Target, a DUF6898 domain-containing protein from Alphaproteobacteria: MSMQSKNITLNEVLIEFRTIGKVTRVSAIDPITNTEVVTVGDTSRGRKELARVAEQKLRYVLSRNIDKISG

Starting design, a 75-residue minibinder: NPGYTIIFEIDPNELSFIDPDGEPVFAEIEDGVVEVKSENEEIVREIRKAKSPEEAAEIIERYLRERGYDARLVQ

A model of the two together, with the target as the first chain:
């Protein structure tokens, strides 16, 4: 087994932020499935917290898609 | 009281936002069928009254404003 520094398989997520005034839009993209979700929140929450929520949304959507395929 | 504005994200058949406790809410509302992931039972109950994501956002906006939170819809 080889553990490469890439560690990009199932958990690599691309995060993009776009802030407009007091609102920040976070795009979370799974490059393997090309799945994108968007989370919008108060900019004062901070990017770390907004990214956490966006990743939770992405995992929710991906899990739902896997259930459809498996079931 | 809450430090944050609660902002609704609406996509086709979906509503999401961060609740007053900082926890995500994800809802799917299609043809009156509601599936919602949230730890807040009152929010779940309110969302289940809706037939569309837009209606759910209006219901939750009112619910939150009655409790002193600032809530806004963006798209």
């Amino acid at each position: 087994m080889s553990m490469q520094s890439k560690n990009i398989t199932l958990n690599e997520v691309l995060i993009e932020f776009r802030t407009i005034g007091k609102v920040t839009r976070v795009s979370a993209i799974d490059p393997i499935t090309n799945t994108e979700v968007v989370t919008v929140g108060d900019t004062s929450r901070g990017r770390k917290e907004l990214a956490r929520v966006a990743e939770q949304k992405l995992r929710y959507v991906l899990s739902r898609n896997i259930d459809k395929i498996s079931g | 009281n809450p430090g944050y504005t609660i902002i609704f994200e609406i996509d086709p058949n979906e509503l999401s936002f961060i609740d007053p406790d900082g926890e995500p809410v994800f809802a799917e509302i299609e043809d009156g069928v509601v599936e919602v992931k949230s730890e807040n039972e009152e929010i779940v109950r309110e969302i289940r009254k809706a037939k569309s994501p837009e209606e759910a956002a209006e219901i939750i906006e009112r619910y939150l404003r009655e409790r002193g939170y600032d809530a806004r819809l963006v798209q």

The site on the target had two parts. Strands supplied V23 and the stretch from V38 to D42, a largely nonpolar surface with backbone groups available for hydrogen bonding. A helical region placed V53, Q56 and Y60 among the positive charges of R45, R52, K57 and R64. The binder met the target's strands with its first strand and the loop before it, and the helical region mainly with its second and third strands.

All structures and outcomes described here were predicted by a structural model, and none was verified by measurement. Each round was built on the current lead, initially the starting design, and compared with it.

Round 1 made the swap I18D in the binder's second strand, where isoleucine lay against target R45 and V53. Predicted affinity decreased sharply. The aspartate formed salt bridges with target R45 and R52 and still touched V53, but other contacts shifted, and binder S16 lost its hydrogen bond to target K57. The new charge pairs probably could not repay the cost of stripping water from a carboxylate beside a valine.

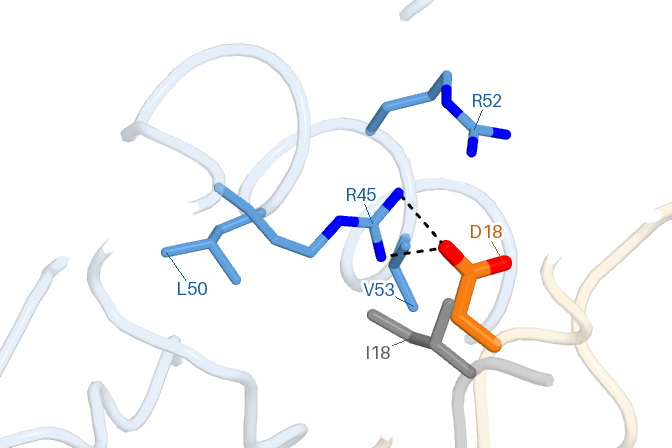
I18D beside target R45, R52 and V53, with the old side chain gray, the new one orange and target residues blue. Throughout, dashed lines are the polar contacts of just the one model drawn; only those that persist from model to model count as bonds in the text.

Round 2 tried K37I in the fourth strand, where lysine rested on target Y60. The variant was a poorer predicted binder. Isoleucine touched the same tyrosine, so the contacts did not explain the difference.

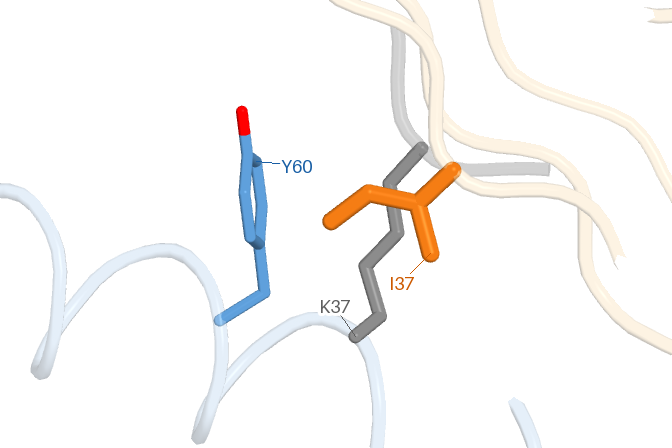
K37I next to target Y60.

In round 3, S16G removed a second-strand hydroxyl that hydrogen-bonded to target K57. The calculation strongly disfavored it. No reliable bound arrangement emerged. Losing the hydrogen bond may have mattered, and glycine may also have loosened the strand.

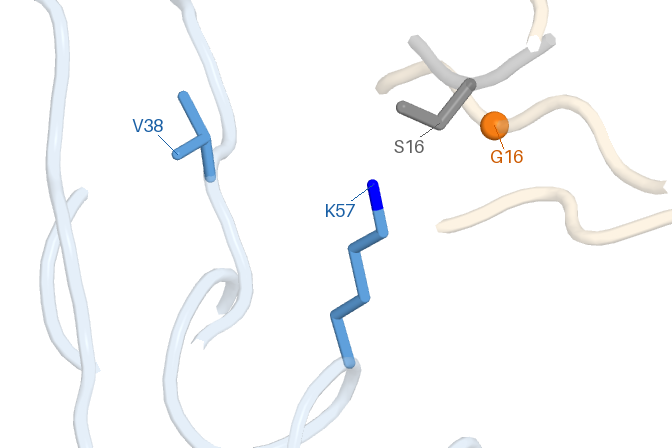
S16G with target V38 and K57.

Round 4 combined I7Y/F26M. Binder I7, in the first strand, covered target V23, V40 and G41, while binder F26, in the third, lay across target Q56, K57 and Y60. By the model, this design was much less likely to bind, and its position on the target was uncertain. Tyrosine may have crowded the valines, or methionine may have been a poor substitute for a flat ring; the effects could not be separated.

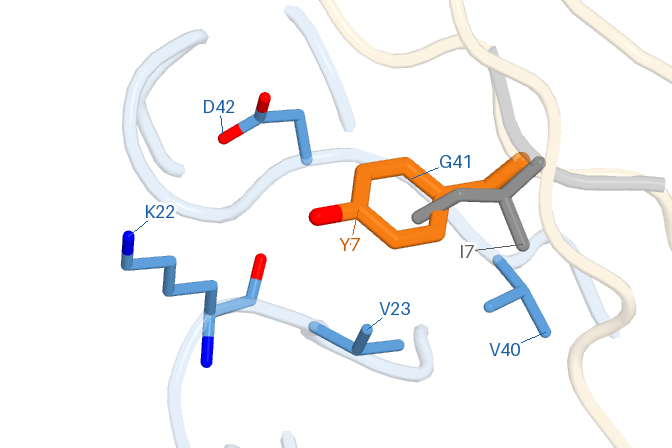
I7Y laid onto the earlier design's pose, near target V23, V40 and G41.

Round 5 tested I7L/I18L, changing the isoleucine over target V23, V40 and G41 and the one against target R45 and V53. The result was a far poorer predicted binder, which the model could not place with confidence. Leucine matches isoleucine in size but branches one carbon farther from the backbone and favors strands less. Shape therefore seemed to matter at one or both positions.

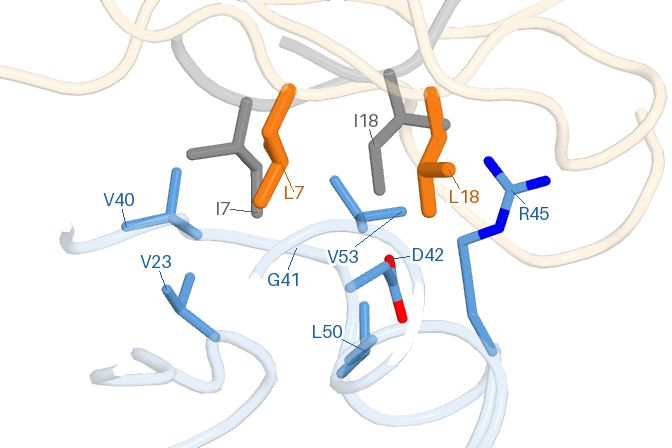
I7L/I18L with target V23, V40, R45 and V53.

Round 6 introduced G3D in the binder's opening loop, where glycine only grazed target D42 and S44. There was a large decrease in predicted affinity, with no dependable model of the complex. Repulsion from target D42 was one possible cause, and the loss of a loop shape open to glycine was another.

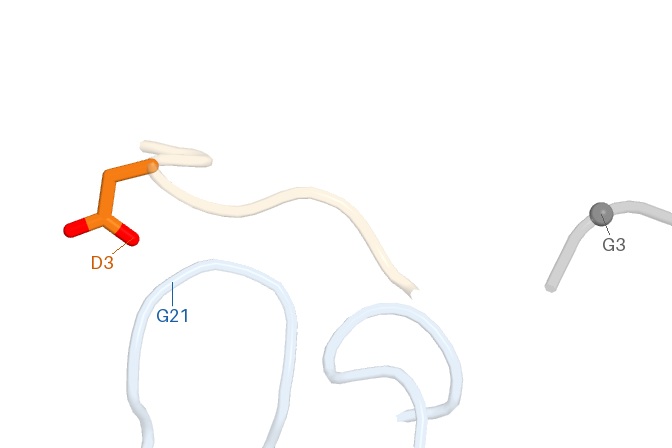
G3D superimposed on the earlier design's pose, near target G21.

Round 7 made P24G in the third strand, where proline leaned on target Q56. Predicted affinity increased, and this design became the current lead. The glycine backbone hydrogen-bonded to target Q56. Nearby, binder D19 gained a backbone hydrogen bond to target R45, binder I18 reached target T39, and binder F26 reached target V53. Proline restricts the backbone and lacks an amide hydrogen, so replacing it plausibly let the strand settle against the helix.

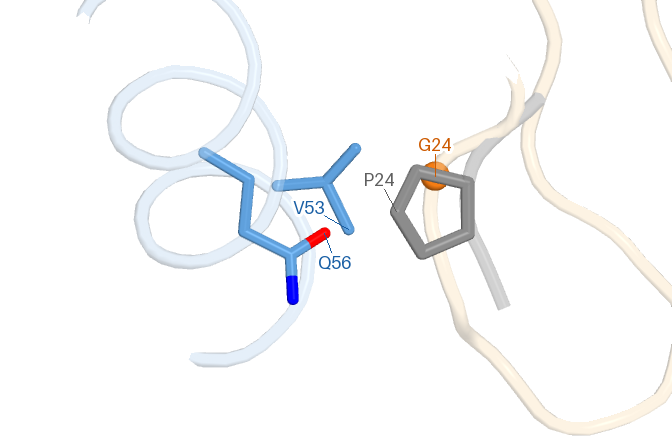
P24G beside target V53 and Q56.

Round 8 changed the same position with G24N, replacing the glycine whose backbone bonded to target Q56. This swap was heavily disfavored by the calculation. Asparagine pressed against target V53, the backbone bond disappeared, and binder E14 lost its salt bridge to target R64. The benefit of glycine thus seemed to depend on its small size or flexibility, beyond the mere removal of proline.

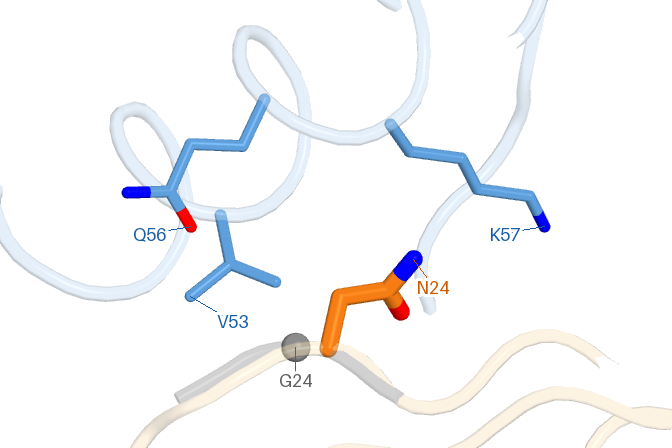
G24N among target V53, Q56 and K57.

In round 9, I18A shortened the side chain that touched target T39, R45 and V53. The model judged binding much less likely and found no convincing placement. A lone methyl group probably left too much of that space unfilled.

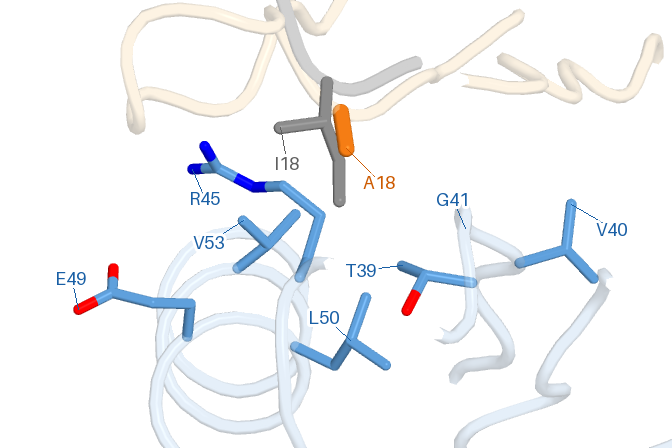
I18A facing target T39, R45, L50 and V53.

Round 10 paired E9Q/E14M. Binder E9, in the first strand, lay on target V38 and V40, and binder E14, in the second, formed a salt bridge with target R64. The pair gave a better predicted binder and joined P24G in the current lead. Binder Q9 hydrogen-bonded to the backbone of target V38 and V40 and touched T39, while binder M14 settled on target Y60. Binder E28 also engaged that tyrosine, and binder D11 regained the salt bridge to target K57 seen in the starting design. An amide can both donate and accept hydrogen bonds, which suits an exposed strand edge, and methionine fits well against aromatic rings. Either swap, or both, could have produced the gain.

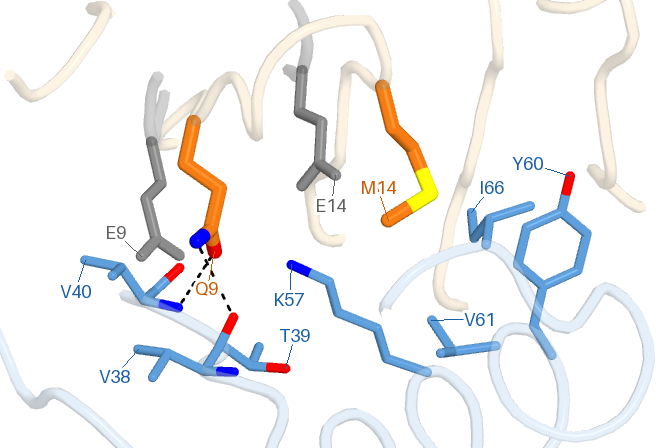
E9Q/E14M with target V38, T39, V40 and Y60.

Round 11 reversed a third-strand charge with E23R. The glutamate had a salt bridge to target R52 and a hydrogen bond to target Q56. Predicted affinity was essentially unchanged, and the swap was not kept. Arginine merely brushed target Q56, suggesting that the original polar contacts added little net benefit, as is common where water competes for them.

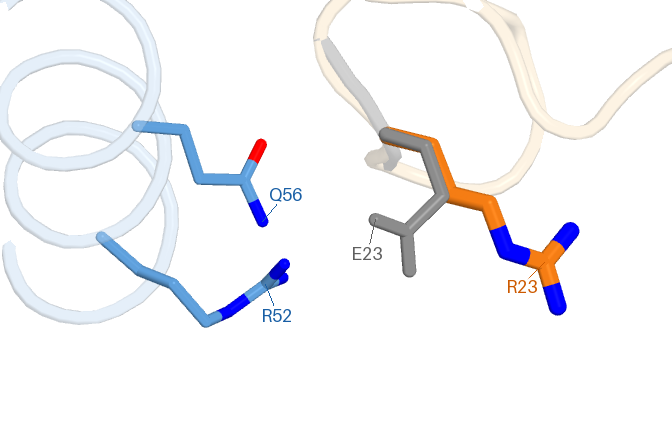
E23R near target R52 and Q56.

Round 12 tried F26E, replacing the ring that spanned target Q56, K57 and Y60. Predicted affinity fell steeply, and the binder had no well-defined position. Although glutamate could in principle pair with the target's lysine, this surface apparently needed the broad nonpolar face of the ring.

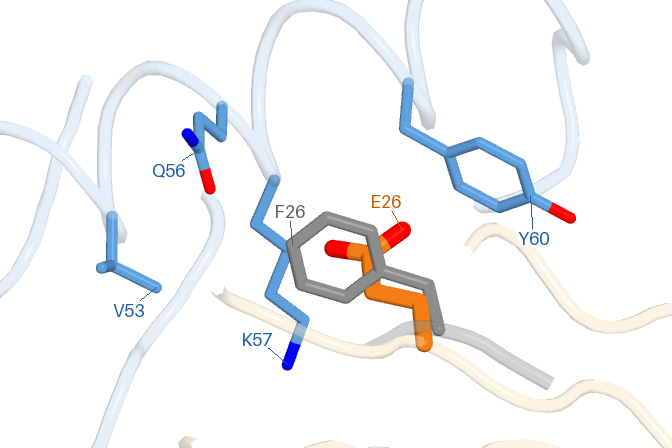
F26E overlaid on the earlier design's pose, with target Q56, K57 and Y60.

Round 13 applied I7F/M14R to the isoleucine on target V23, V40 and G41 and the methionine on target Y60. The calculation came out strongly against the pair and gave no trustworthy complex. Phenylalanine may have been too bulky, or arginine may have been repelled by the positively charged helix. Neither swap was tested alone.

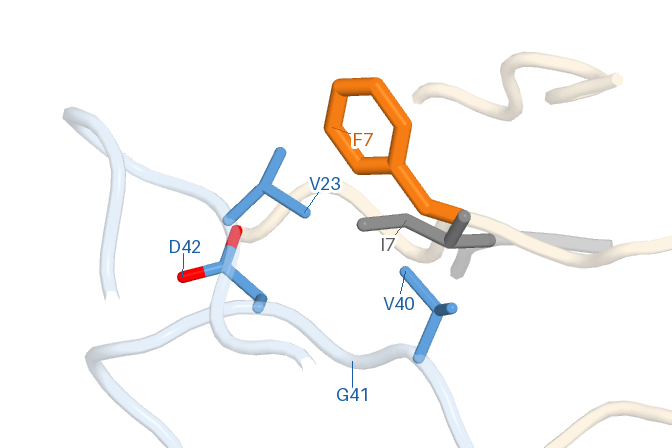
I7F placed on the earlier design's pose, over target V23, V40 and G41.

Round 14 made G24Y/F26N in the third strand. Glycine had supplied the backbone bond to target Q56, and phenylalanine had covered target Q56, K57 and Y60. This was a much poorer predicted binder. Tyrosine lay against target V53 and K57 without the backbone bond, asparagine scarcely reached target Y60, and binder S16 lost its bond to target K57. A new ring at position 24 apparently could not make up for what the two swaps removed.

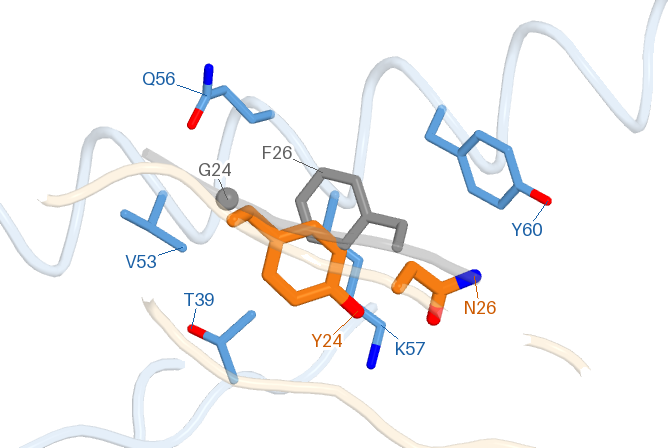
G24Y/F26N alongside target V53, Q56, K57 and Y60.

In round 15 the swaps were Y4V/I18P. Binder Y4, in the opening loop, rested on target D42 and R45. Binder I18 touched target R45 and V53 and, in the current lead, also made a backbone hydrogen bond to that arginine. Binding became far less likely by the model, with no clear docking arrangement. Proline could have distorted the strand, and valine offered less surface than tyrosine, but this round could not apportion the loss.

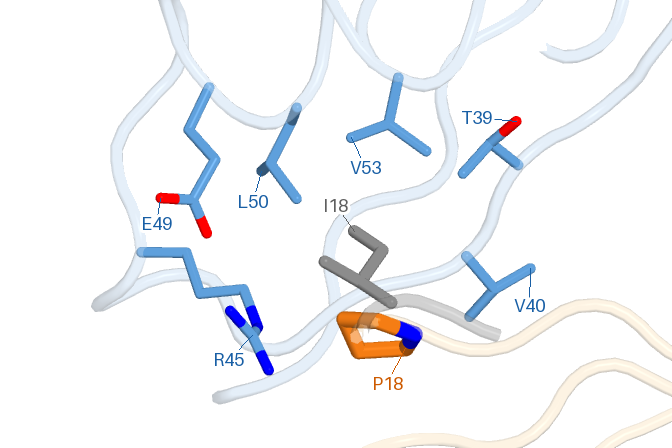
I18P laid onto the earlier design's pose, among target T39, R45 and V53.

Round 16 tested V74M in the fifth strand, where valine contacted target V40. The calculation had no real preference, so the current lead kept valine. Methionine touched target V23 instead, probably trading one nonpolar contact for another of similar worth.

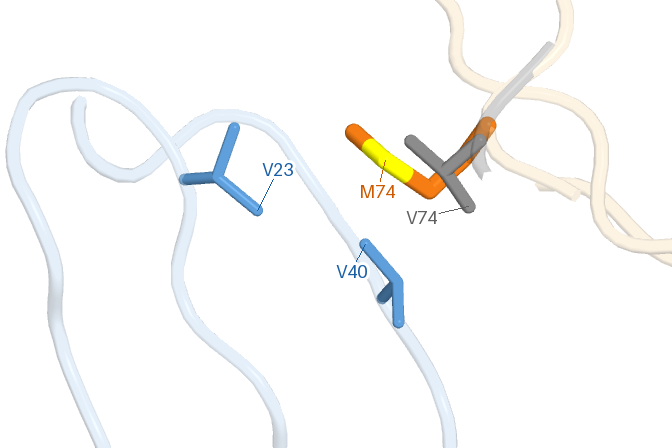
V74M beside target V23 and V40.

Round 17 introduced E28M in the third strand. The glutamate lay against target Y60, hydrogen-bonded to it, and formed a salt bridge with target R64. By the model, the variant was about as likely to bind as the current lead, and it was not carried forward. Methionine touched both target residues, so nonpolar contact may have offset the lost polar bonds.

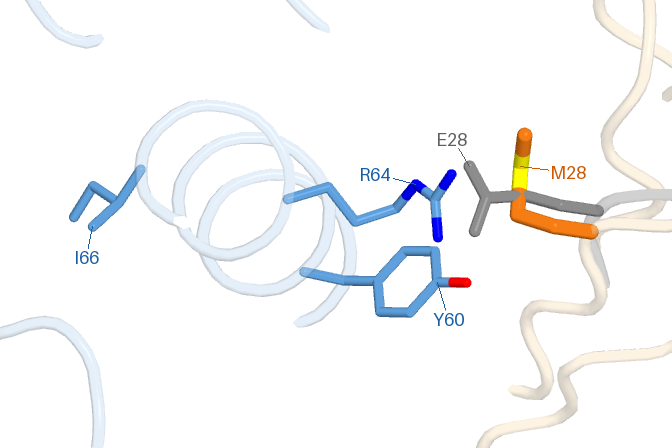
E28M with target Y60 and R64.

Round 18 made I18P alone, at the residue that touched target V53 and held target R45 through both packing and a backbone bond. Predicted affinity dropped greatly, and the model could not settle on a complex. This swap was therefore sufficient for a loss like that of round 15, leaving the effect of Y4V unknown. Proline probably disturbed both the strand backbone and the side-chain fit.

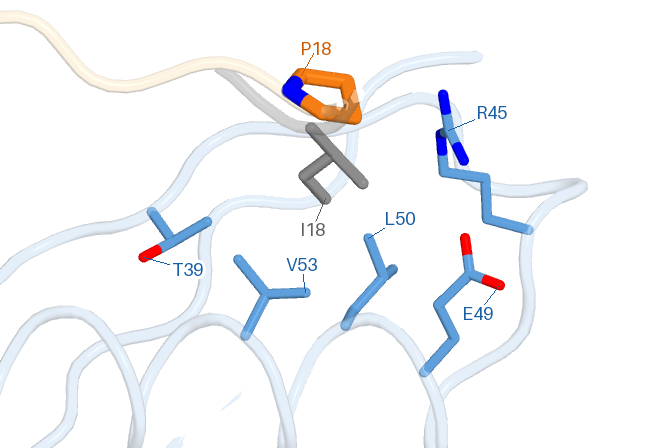
I18P superimposed on the earlier design's pose, near target R45, L50 and V53.

Round 19 combined I18A/V74I, trimming the residue against target R45 and V53 and enlarging the one on target V40. The pair was strongly disfavored by the calculation, and its placement was unreliable. Alanine was the likelier cause, since it had produced a similar loss by itself in round 9.

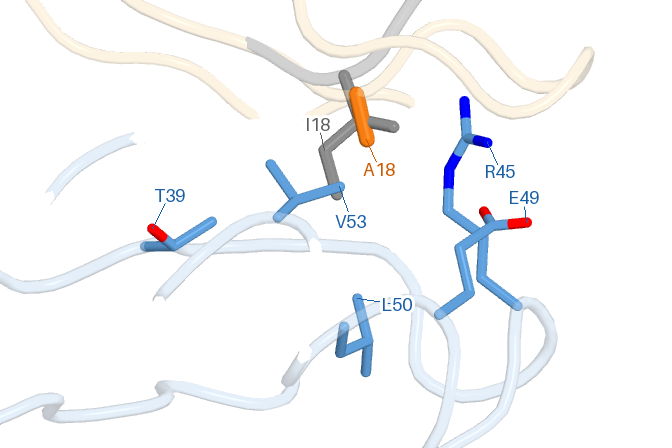
I18A overlaid on the earlier design's pose, with target T39, R45 and V53.

The best design overall was the one from round 10, carrying E9Q/E14M/P24G. It was a better predicted binder than the starting design, and its interface was modelled with confidence.

Final sequence: NPGYTIIFQIDPNMLSFIDPDGEGVFAEIEDGVVEVKSENEEIVREIRKAKSPEEAAEIIERYLRERGYDARLVQ

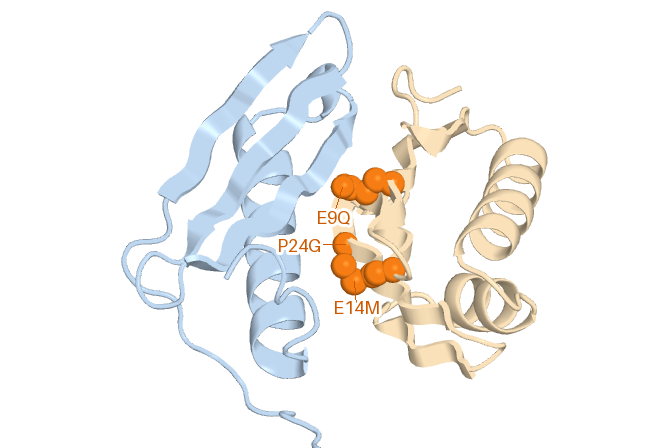
The whole final complex, with the target pale blue, the binder pale orange and the side chains changed by E9Q/E14M/P24G as orange spheres.

For this target, the predictions favored closely fitted nonpolar side chains supported by hydrogen bonds. Against the target's helical region, the clearest preferences were for isoleucine at binder position 18, on target R45 and V53, and phenylalanine at 26, across target Q56, K57 and Y60. Serine at binder position 16 and glycine at 24 supplied hydrogen bonds to target K57 and Q56, respectively. Glutamine at binder position 9, bonding to the target's strand backbone, and methionine at 14, on target Y60, were favored as a pair. Isoleucine at binder position 7 appeared to suit target V23 and V40, although it was only ever changed alongside another residue.

Binder positions 23, 28 and 74 each tolerated the one swap tested there alone. The predictions argued against alanine, proline or aspartate at 18, glutamate at 26, glycine at 16, aspartate at 3, isoleucine at 37, and the larger residues tried at 24. Despite the positive charge of the target's helix, they favored keeping the binder's nonpolar contacts at 18 and 26 over exchanging them for acidic side chains.